# Swapping side chains on a minibinder for an Rrf2 family regulator

The target is an Rrf2 family transcriptional regulator from an Acidobacteriota bacterium.

Target sequence: MQLSKGFDYAVRSLVHLGRLPEGASAELRAISLSQKVPLSYLAKVMRNLVRAGLVSSTLGREGGYRLRLPPNEITLMMVYEAMEGRMRLVACMDGAKDCAFLTKCAQAAVWTRLRKAVEDIFVETTLRDLVTDSPHSNGSDPVSPEEGRYARAGA

Starting minibinder: MRRRVRRRMRRVMRRVRRLLRRARRRGNDEALRRLALENFRYVARRLEDEGISFEEFMREFEAAGEDGPEGRRFVREYLRRRRR

Folding the sequences together gives this model.
Amino acid sequence: MQLSKGFDYAVRSLVHLGRLPEGASAELRAISLSQKVPLSYLAKVMRNLVRAGLVSSTLGREGGYRLRLPPNEITLMMVYEAMEGRMRLVACMDGAKDCAFLTKCAQAAVWTRLRKAVEDIFVETTLRDLVTDSPHSNGSDPVSPEEGRYARAGA
Amino acid sequence: MRRRVRRRMRRVMRRVRRLLRRARRRGNDEALRRLALENFRYVARRLEDEGISFEEFMREFEAAGEDGPEGRRFVREYLRRRRR
Repeated sequence: MQLSKGFDYAVRSLVHLGRLPEGASAELRAISLSQKVPLSYLAKVMRNLVRAGLVSSTLGREGGYRLRLPPNEITLMMVYEAMEGRMRLVACMDGAKDCAFLTKCAQAAVWTRLRKAVEDIFVETTLRDLVTDSPHSNGSDPVSPEEGRYARAGA
Repeated sequence: MRRRVRRRMRRVMRRVRRLLRRARRRGNDEALRRLALENFRYVARRLEDEGISFEEFMREFEAAGEDGPEGRRFVREYLRRRRR
């Protein structure tokens, strides 16, 4: 199984936002710098997160992105579905038409069990968990003030 | 196994309720309602996969006072459409 760059970058972006004071926004460039995500790709990621209702975009000179939900209400399942759609581990889980042996496939039971296990983890893992339990969030290597700040508007 | 799944699905259903409440407070925000529906679909699928009666589960969830009027209406509408 391989998780996409889009999913990884989405999680990184949300962690950055989750470390900000409640209701605070961050500019795209600040997130890009802090989380080491290419700016152009991050724009696509943020559009998906906005469409999914996880992030709001603010237009104007003080533009930026902020969480629409508290970190303890955002799950990895929500983020995954925003970036990838419904979870499937192999192409044949996409539908019966993609695999001639879907209903009789010896592998189908194994992949179904694996998908359930991954989904169980994702539905129980919140953004709050990632912000507080990450070695790089609140542990021995916290985010520096410069990297954790949203755009230094006017200052 | 089934007890752990029930406990997990209760937590997800509490999240569905909170999402629906937030959506209502924001003029029935469509994105938040879709998030709630996606989480609810996950609960329904997961219970079915484990052979747990969705109606019995929801009756227990409602009896415990963990759901609100908005969540109960949402669930009833979903069940009508799914069974019909």

All structures and binding effects here are computed rather than measured, so they could be mistaken.

## Variant 1

Relative to the starting design, our first template, tyrosines in place of binder Arg26, Ala31 and Glu50, plus valine in place of Leu32, make the predicted interaction much weaker. In the template, Arg26 hydrogen-bonds to the backbone of target Arg68, and Leu32 rests against target Leu69. The variant has no reliable pose, so the cause is unclear.

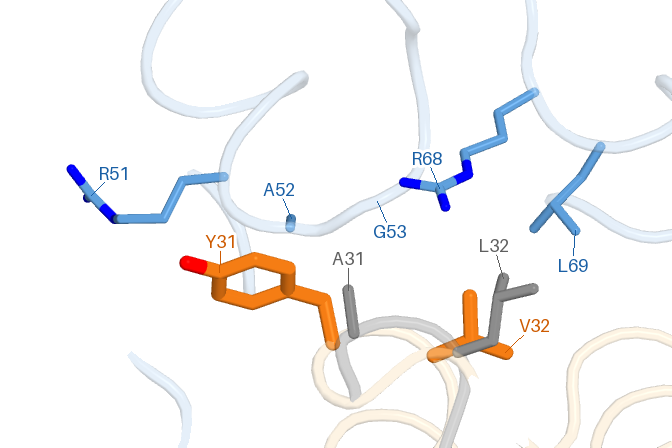
Tyrosine at 31 and valine at 32 near target Arg68 and Leu69, with old side chains gray, new ones orange and target residues blue. Dashes in these pictures mark polar contacts in a single prediction; the discussion ignores those that don't recur across predictions.

## Variant 2

When the template takes glutamate in place of Leu35, alanine in place of Glu50, aspartate in place of Glu60 and arginine in place of Ala64, predicted binding declines sharply. No dependable pose emerges. Leu35 normally lies against target Leu54 and Met78, and burying a charge there is a plausible, unproven cause.

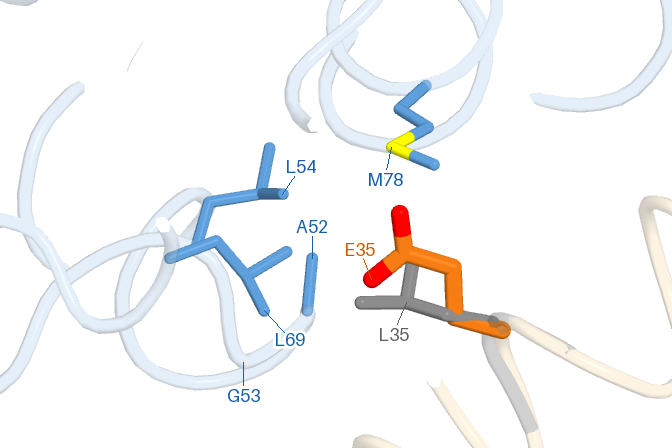
Glutamate at 35, overlaid on the earlier pose, near target Leu54 and Met78.

## Variant 3

Put simply, isoleucine in place of Glu38 makes this binder stick more tightly in the prediction. The second-helix glutamate sat near target Glu81, acid against acid. Isoleucine packs against that residue instead, and binder Arg41 gains a salt bridge to it. Relief of repulsion probably explains the gain, and this becomes the template.

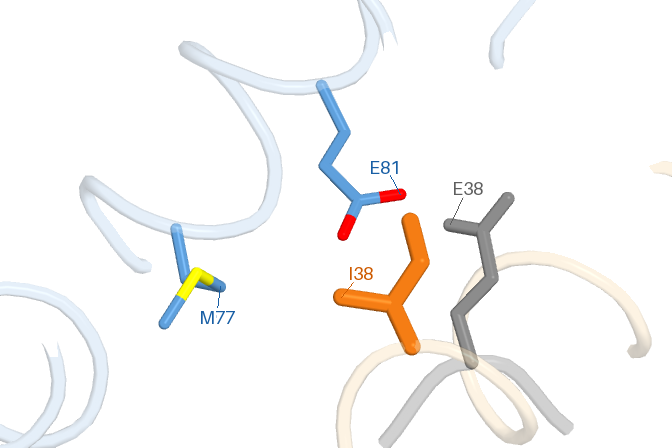
Isoleucine at 38 beside target Met77 and Glu81.

## Variant 4

With asparagine in place of Leu35, predicted binding stays level. Asparagine gives up target Leu54, keeps Met78 and hydrogen-bonds to the backbone of target Ala52, which may compensate. The template keeps leucine.

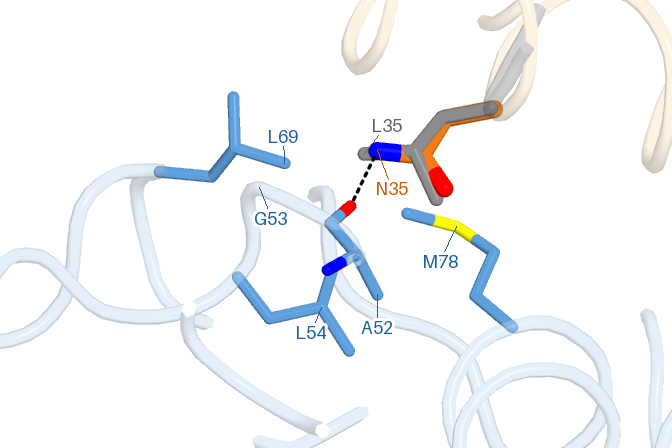
Asparagine at 35 among target Ala52, Leu54 and Met78.

## Variant 5

Once lysines in place of Arg2 and Arg11, tyrosine in place of Arg22 and glutamate in place of Arg45 are introduced, binding is expected to match the template. Position 11 loses its salt bridge to target Glu124, while Tyr22 adds packing on target Glu73. Position 45 switches its pairing from target Glu119 to Arg86. Gains and losses may cancel, and nothing carries forward.

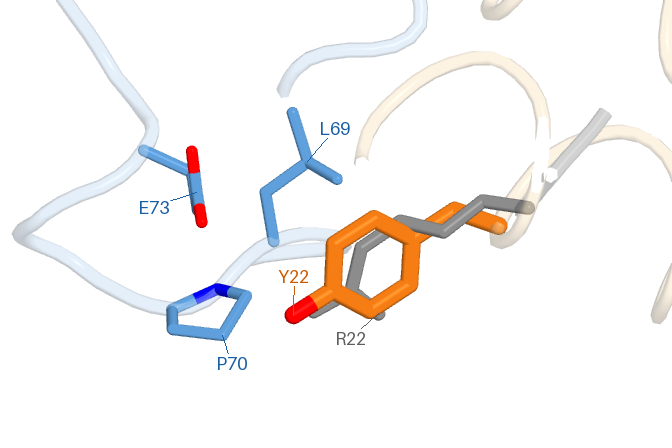
Tyrosine at 22 beside target Leu69, Pro70 and Glu73.

## Variant 6

The variant with asparagine in place of Asp49 is predicted to bind about as tightly as the template. The neutral amide loses the salt bridge to target Arg115 and only grazes target Lys116, so that bridge seems dispensable. Asp49 stays.

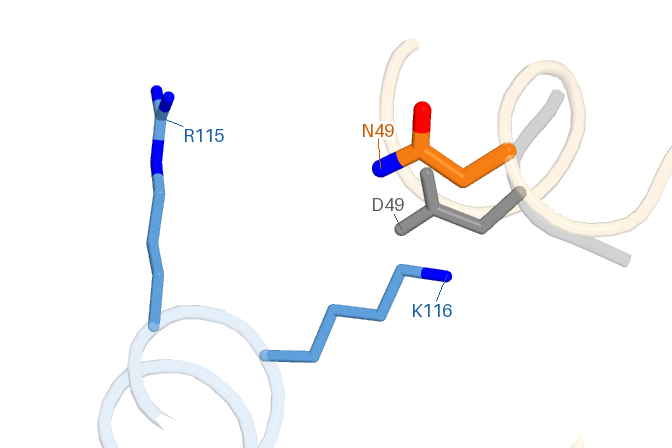
Asparagine at 49 near target Arg115 and Lys116.

## Variant 7

Relative to the template, lysine in place of Arg11 leaves the predicted interaction neither stronger nor weaker. The first-helix salt bridge to target Glu124 disappears again, suggesting it contributes little. The template is unchanged.

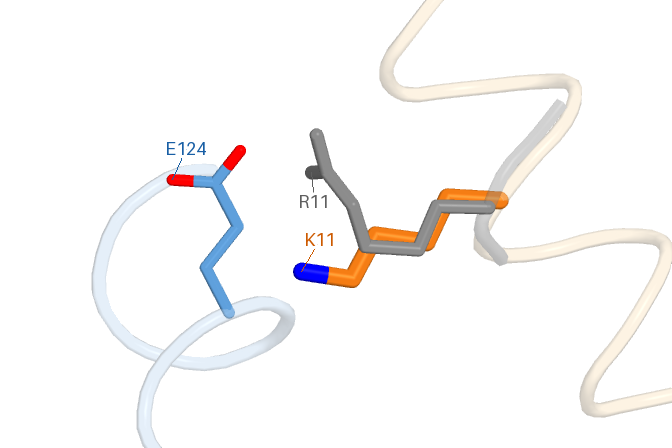
Lysine at 11 near target Glu124.

## Variant 8

When glycine in place of Arg26, tyrosine in place of Ile38, valine in place of Tyr42 and lysine in place of Arg46 are introduced, modelled binding declines steeply. Tyr38 still touches target Glu81, and Lys46 still pairs with target Asp120. Tyr42, however, covered target Glu119, Asp120 and Val123 and hydrogen-bonded to Asp120, whereas valine meets only target Met77. That loss is the leading suspect.

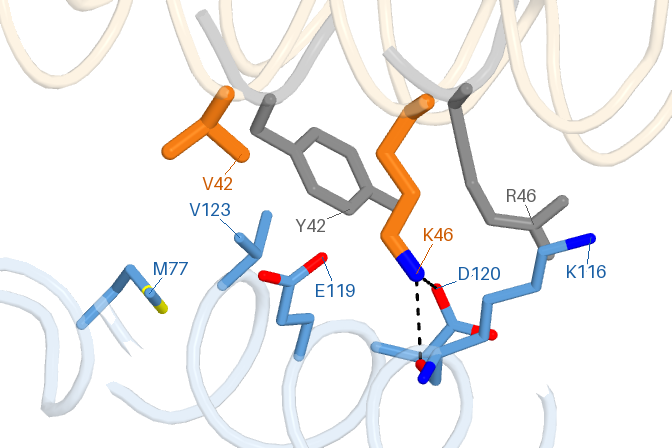
Valine at 42 and lysine at 46 near target Met77, Lys116, Glu119, Asp120 and Val123.

## Variant 9

Put simply, valine in place of Asn39 makes the binder stick far less tightly in the model. Asn39 only brushes target Met78 and Val123, yet the variant has no trustworthy pose. The contacts don't explain this, though a branched side chain might disturb the helix or its packing.

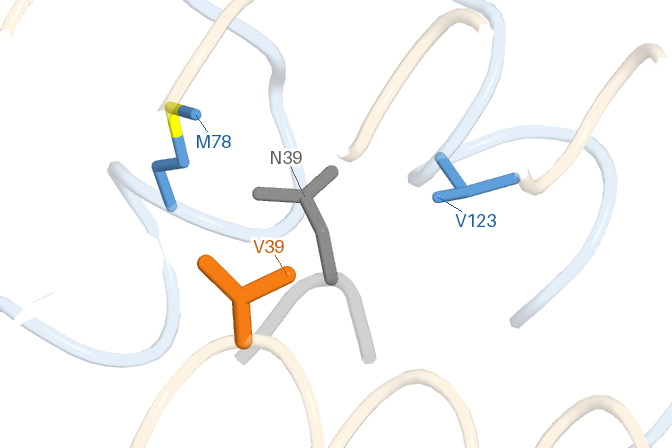
Valine at 39, overlaid on the earlier pose, near target Met78 and Val123.

## Variant 10

With asparagine in place of Leu19, threonine in place of Asp29, arginine in place of Ala31 and glutamine in place of Arg41, predicted binding falls a long way. Position 19 largely loses its hydrophobic hold on target Leu69 and Met78. Salt bridges to target Arg68 and Glu81 vanish, and Arg31 brings positive charge near that same Arg68. Any of these could contribute.

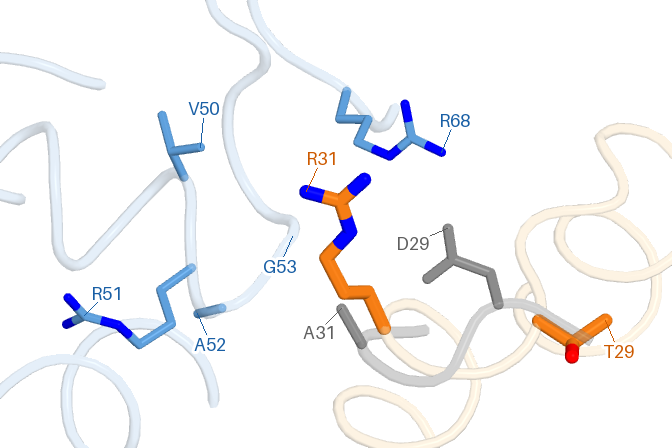
Arginine at 31 and threonine at 29 near target Gly53 and Arg68.

## Variant 11

Once the binder has asparagine in place of Arg18, aspartate in place of Arg34, arginine in place of Tyr42 and tyrosine in place of Arg46, binding is expected to decrease greatly. The swaps remove the Tyr42 ring and the arginines that paired with target Glu73 and Asp120. Without a credible pose, their effects can't be separated.

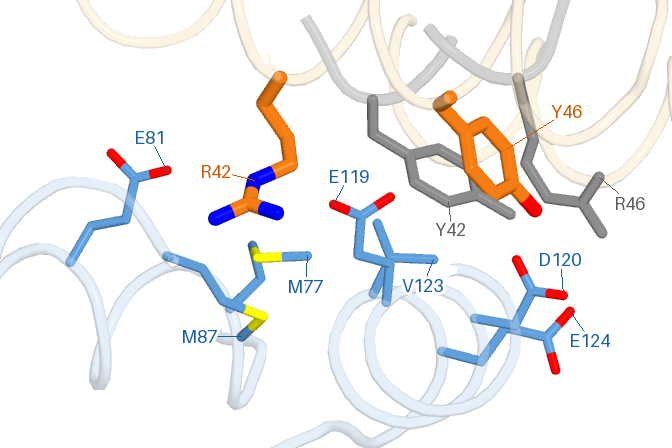
Arginine at 42 and tyrosine at 46, overlaid on the earlier pose, near target Glu119, Asp120 and Val123.

## Variant 12

The variant with glutamate in place of Arg45 is predicted to bind about as tightly as the template. Arginine paired with target Glu119 but sat near target Arg115, and glutamate reverses the attraction and repulsion. This mixed patch seems to accept either charge. The template keeps arginine.

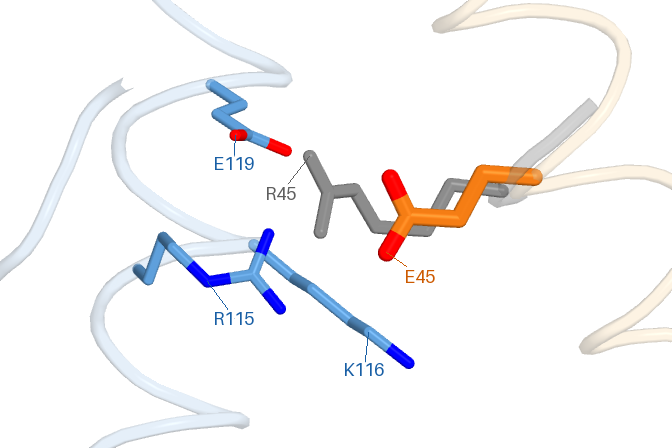
Glutamate at 45 near target Arg115, Lys116 and Glu119.

## Variant 13

Relative to the template, glycine in place of Tyr42 makes the predicted interaction much weaker. The ring's packing and its hydrogen bond to target Asp120 go, and binder Arg8 also loses hold of that aspartate. This lone swap marks Tyr42 as a likely anchor, although glycine may also loosen the helix.

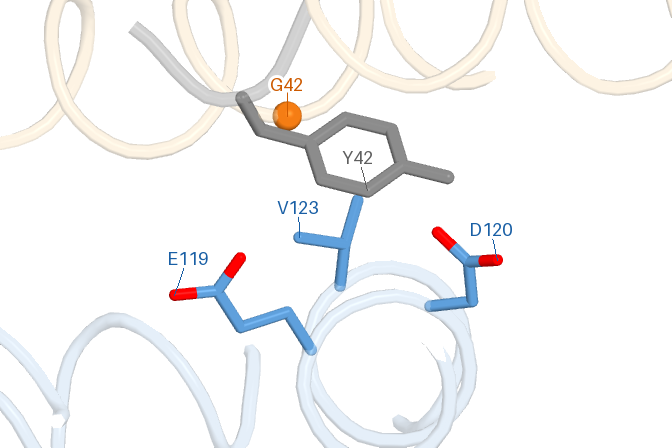
Glycine at 42 opposite target Glu119, Asp120 and Val123.

## Variant 14

When alanines in place of Arg4 and Val16, glutamate in place of Arg45 and valine in place of Gly71 are introduced, predicted binding improves. Glu45 now pairs with target Lys116 as well as Arg115, and binder Arg15 gains contacts with target Asn72, Glu73 and Met78. The other swapped positions make no lasting target contact, and Glu45 alone was neutral, so indirect effects may be involved. All four swaps enter the template.

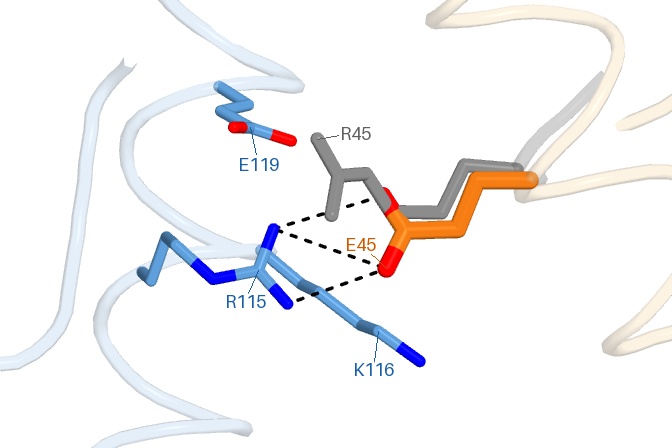
Glutamate at 45 beside target Arg115, Lys116 and Glu119.

## Variant 15

Put simply, tyrosine in place of Arg22 is predicted to make the binder stick just as before. The ring extends contact from target Leu69 to Pro70 and Glu73, but extra contact here brings no evident benefit. Arg22 stays.

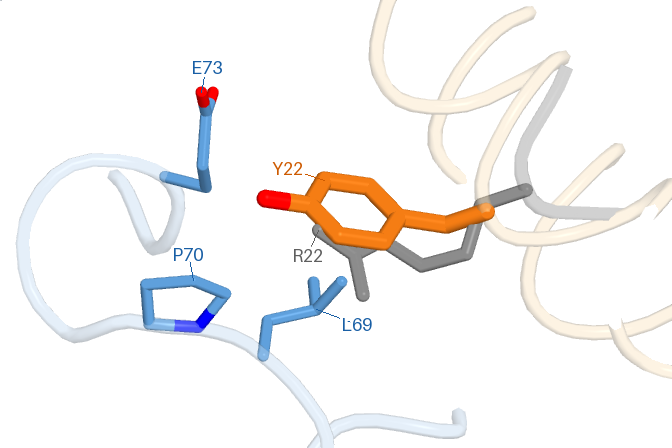
Tyrosine at 22 against target Leu69, Pro70 and Glu73.

## Variant 16

With arginine in place of Val12, phenylalanine in place of Leu35 and lysines in place of Glu45 and Asp49, predicted binding falls. Arg12 adds a salt bridge to target Glu124, and Phe35 reaches target Gly53 and Leu69. But the lysines put positive charge beside target Arg115 and Lys116, which may outweigh those additions and Lys45's pairing with target Glu119.

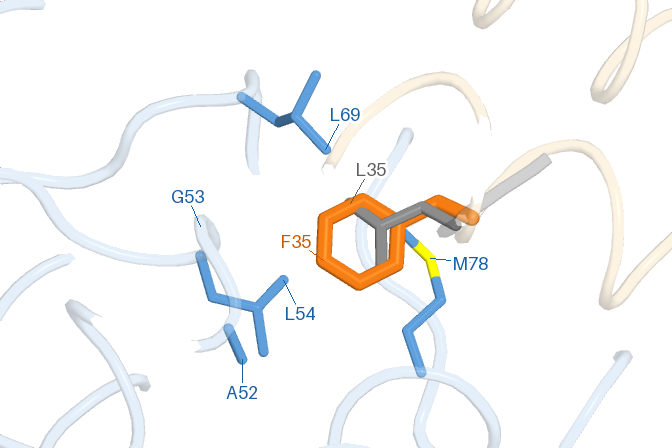
Phenylalanine at 35 among target Gly53, Leu54, Leu69 and Met78.

## Variant 17

Once glutamate in place of Arg3, arginine in place of Ala4, valine in place of Ala16 and leucine in place of Glu66 are introduced, binding is expected to stay level. None of these positions holds a contact with the target. Since 4 and 16 revert without evident cost, their alanines look inessential, though the template retains them.

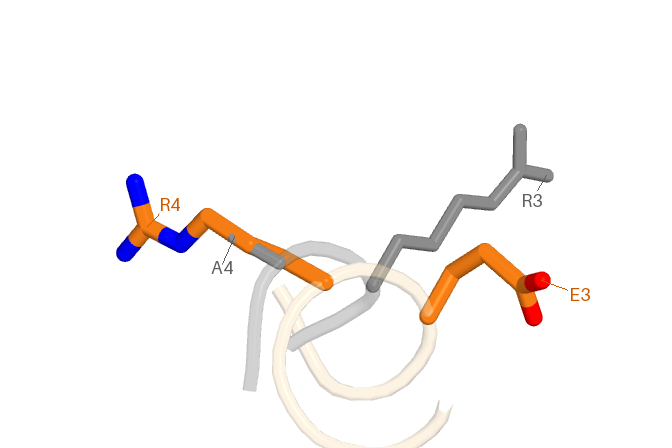
Glutamate at 3 and arginine at 4, with no target residue near enough to draw.

## Variant 18

The variant with asparagine in place of Arg11, glutamate in place of Arg18, glycine in place of Ala31 and tyrosine in place of Arg41 is predicted to bind less tightly than the template. The departing arginines paired with target Glu124, Glu73 and Glu81, respectively. Position 11's bridge looked dispensable earlier, so suspicion falls on the others, or on glycine weakening the helix.

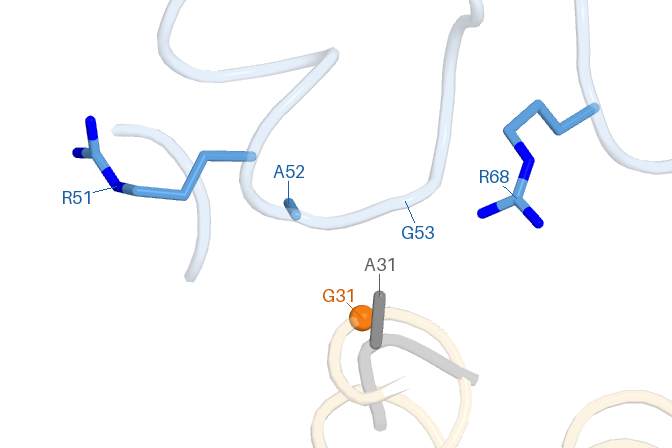
Glycine at 31 near target Arg51, Ala52, Gly53 and Arg68.

## What this target wants

The best design is variant 14, which carries Ala4, Ala16, Ile38, Glu45 and Val71. It has a confidently modelled interface and is predicted to bind better than the start.

Final sequence: MRRAVRRRMRRVMRRARRLLRRARRRGNDEALRRLALINFRYVAERLEDEGISFEEFMREFEAAGEDGPEVRRFVREYLRRRRR

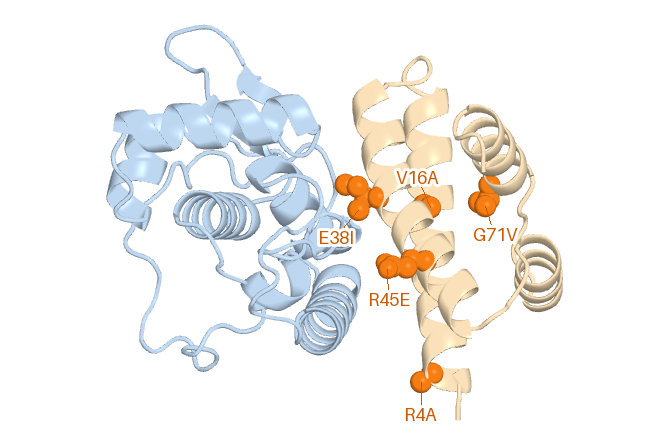
The final complex, with the target pale blue, the binder pale orange and side chains that differ from the start as orange spheres.

The clearest predicted preferences lie on the binder's second helix: tyrosine at 42 over target Glu119, Asp120 and Val123, a nonpolar isoleucine at 38 beside target Met77, Met78 and Glu81, and asparagine retained at 39.

With less direct evidence, the predictions favor leucines at 19 and 32 against target Leu69, and arginines at 18, 41 and 46 facing target Glu73, Glu81 and Asp120. Binder Arg8, Arg15 and Asp29 also form salt bridges, but none is tested alone. Position 35 accepts leucine or asparagine, 45 accepts either charge, and 11, 22 and 49 tolerate their single swaps.

The predictions argue against an acid at 38, valine at 39 and stripping the ring from 42. More tentatively, they disfavor burying a charge at 35 or making both 45 and 49 positive beside target Arg115 and Lys116.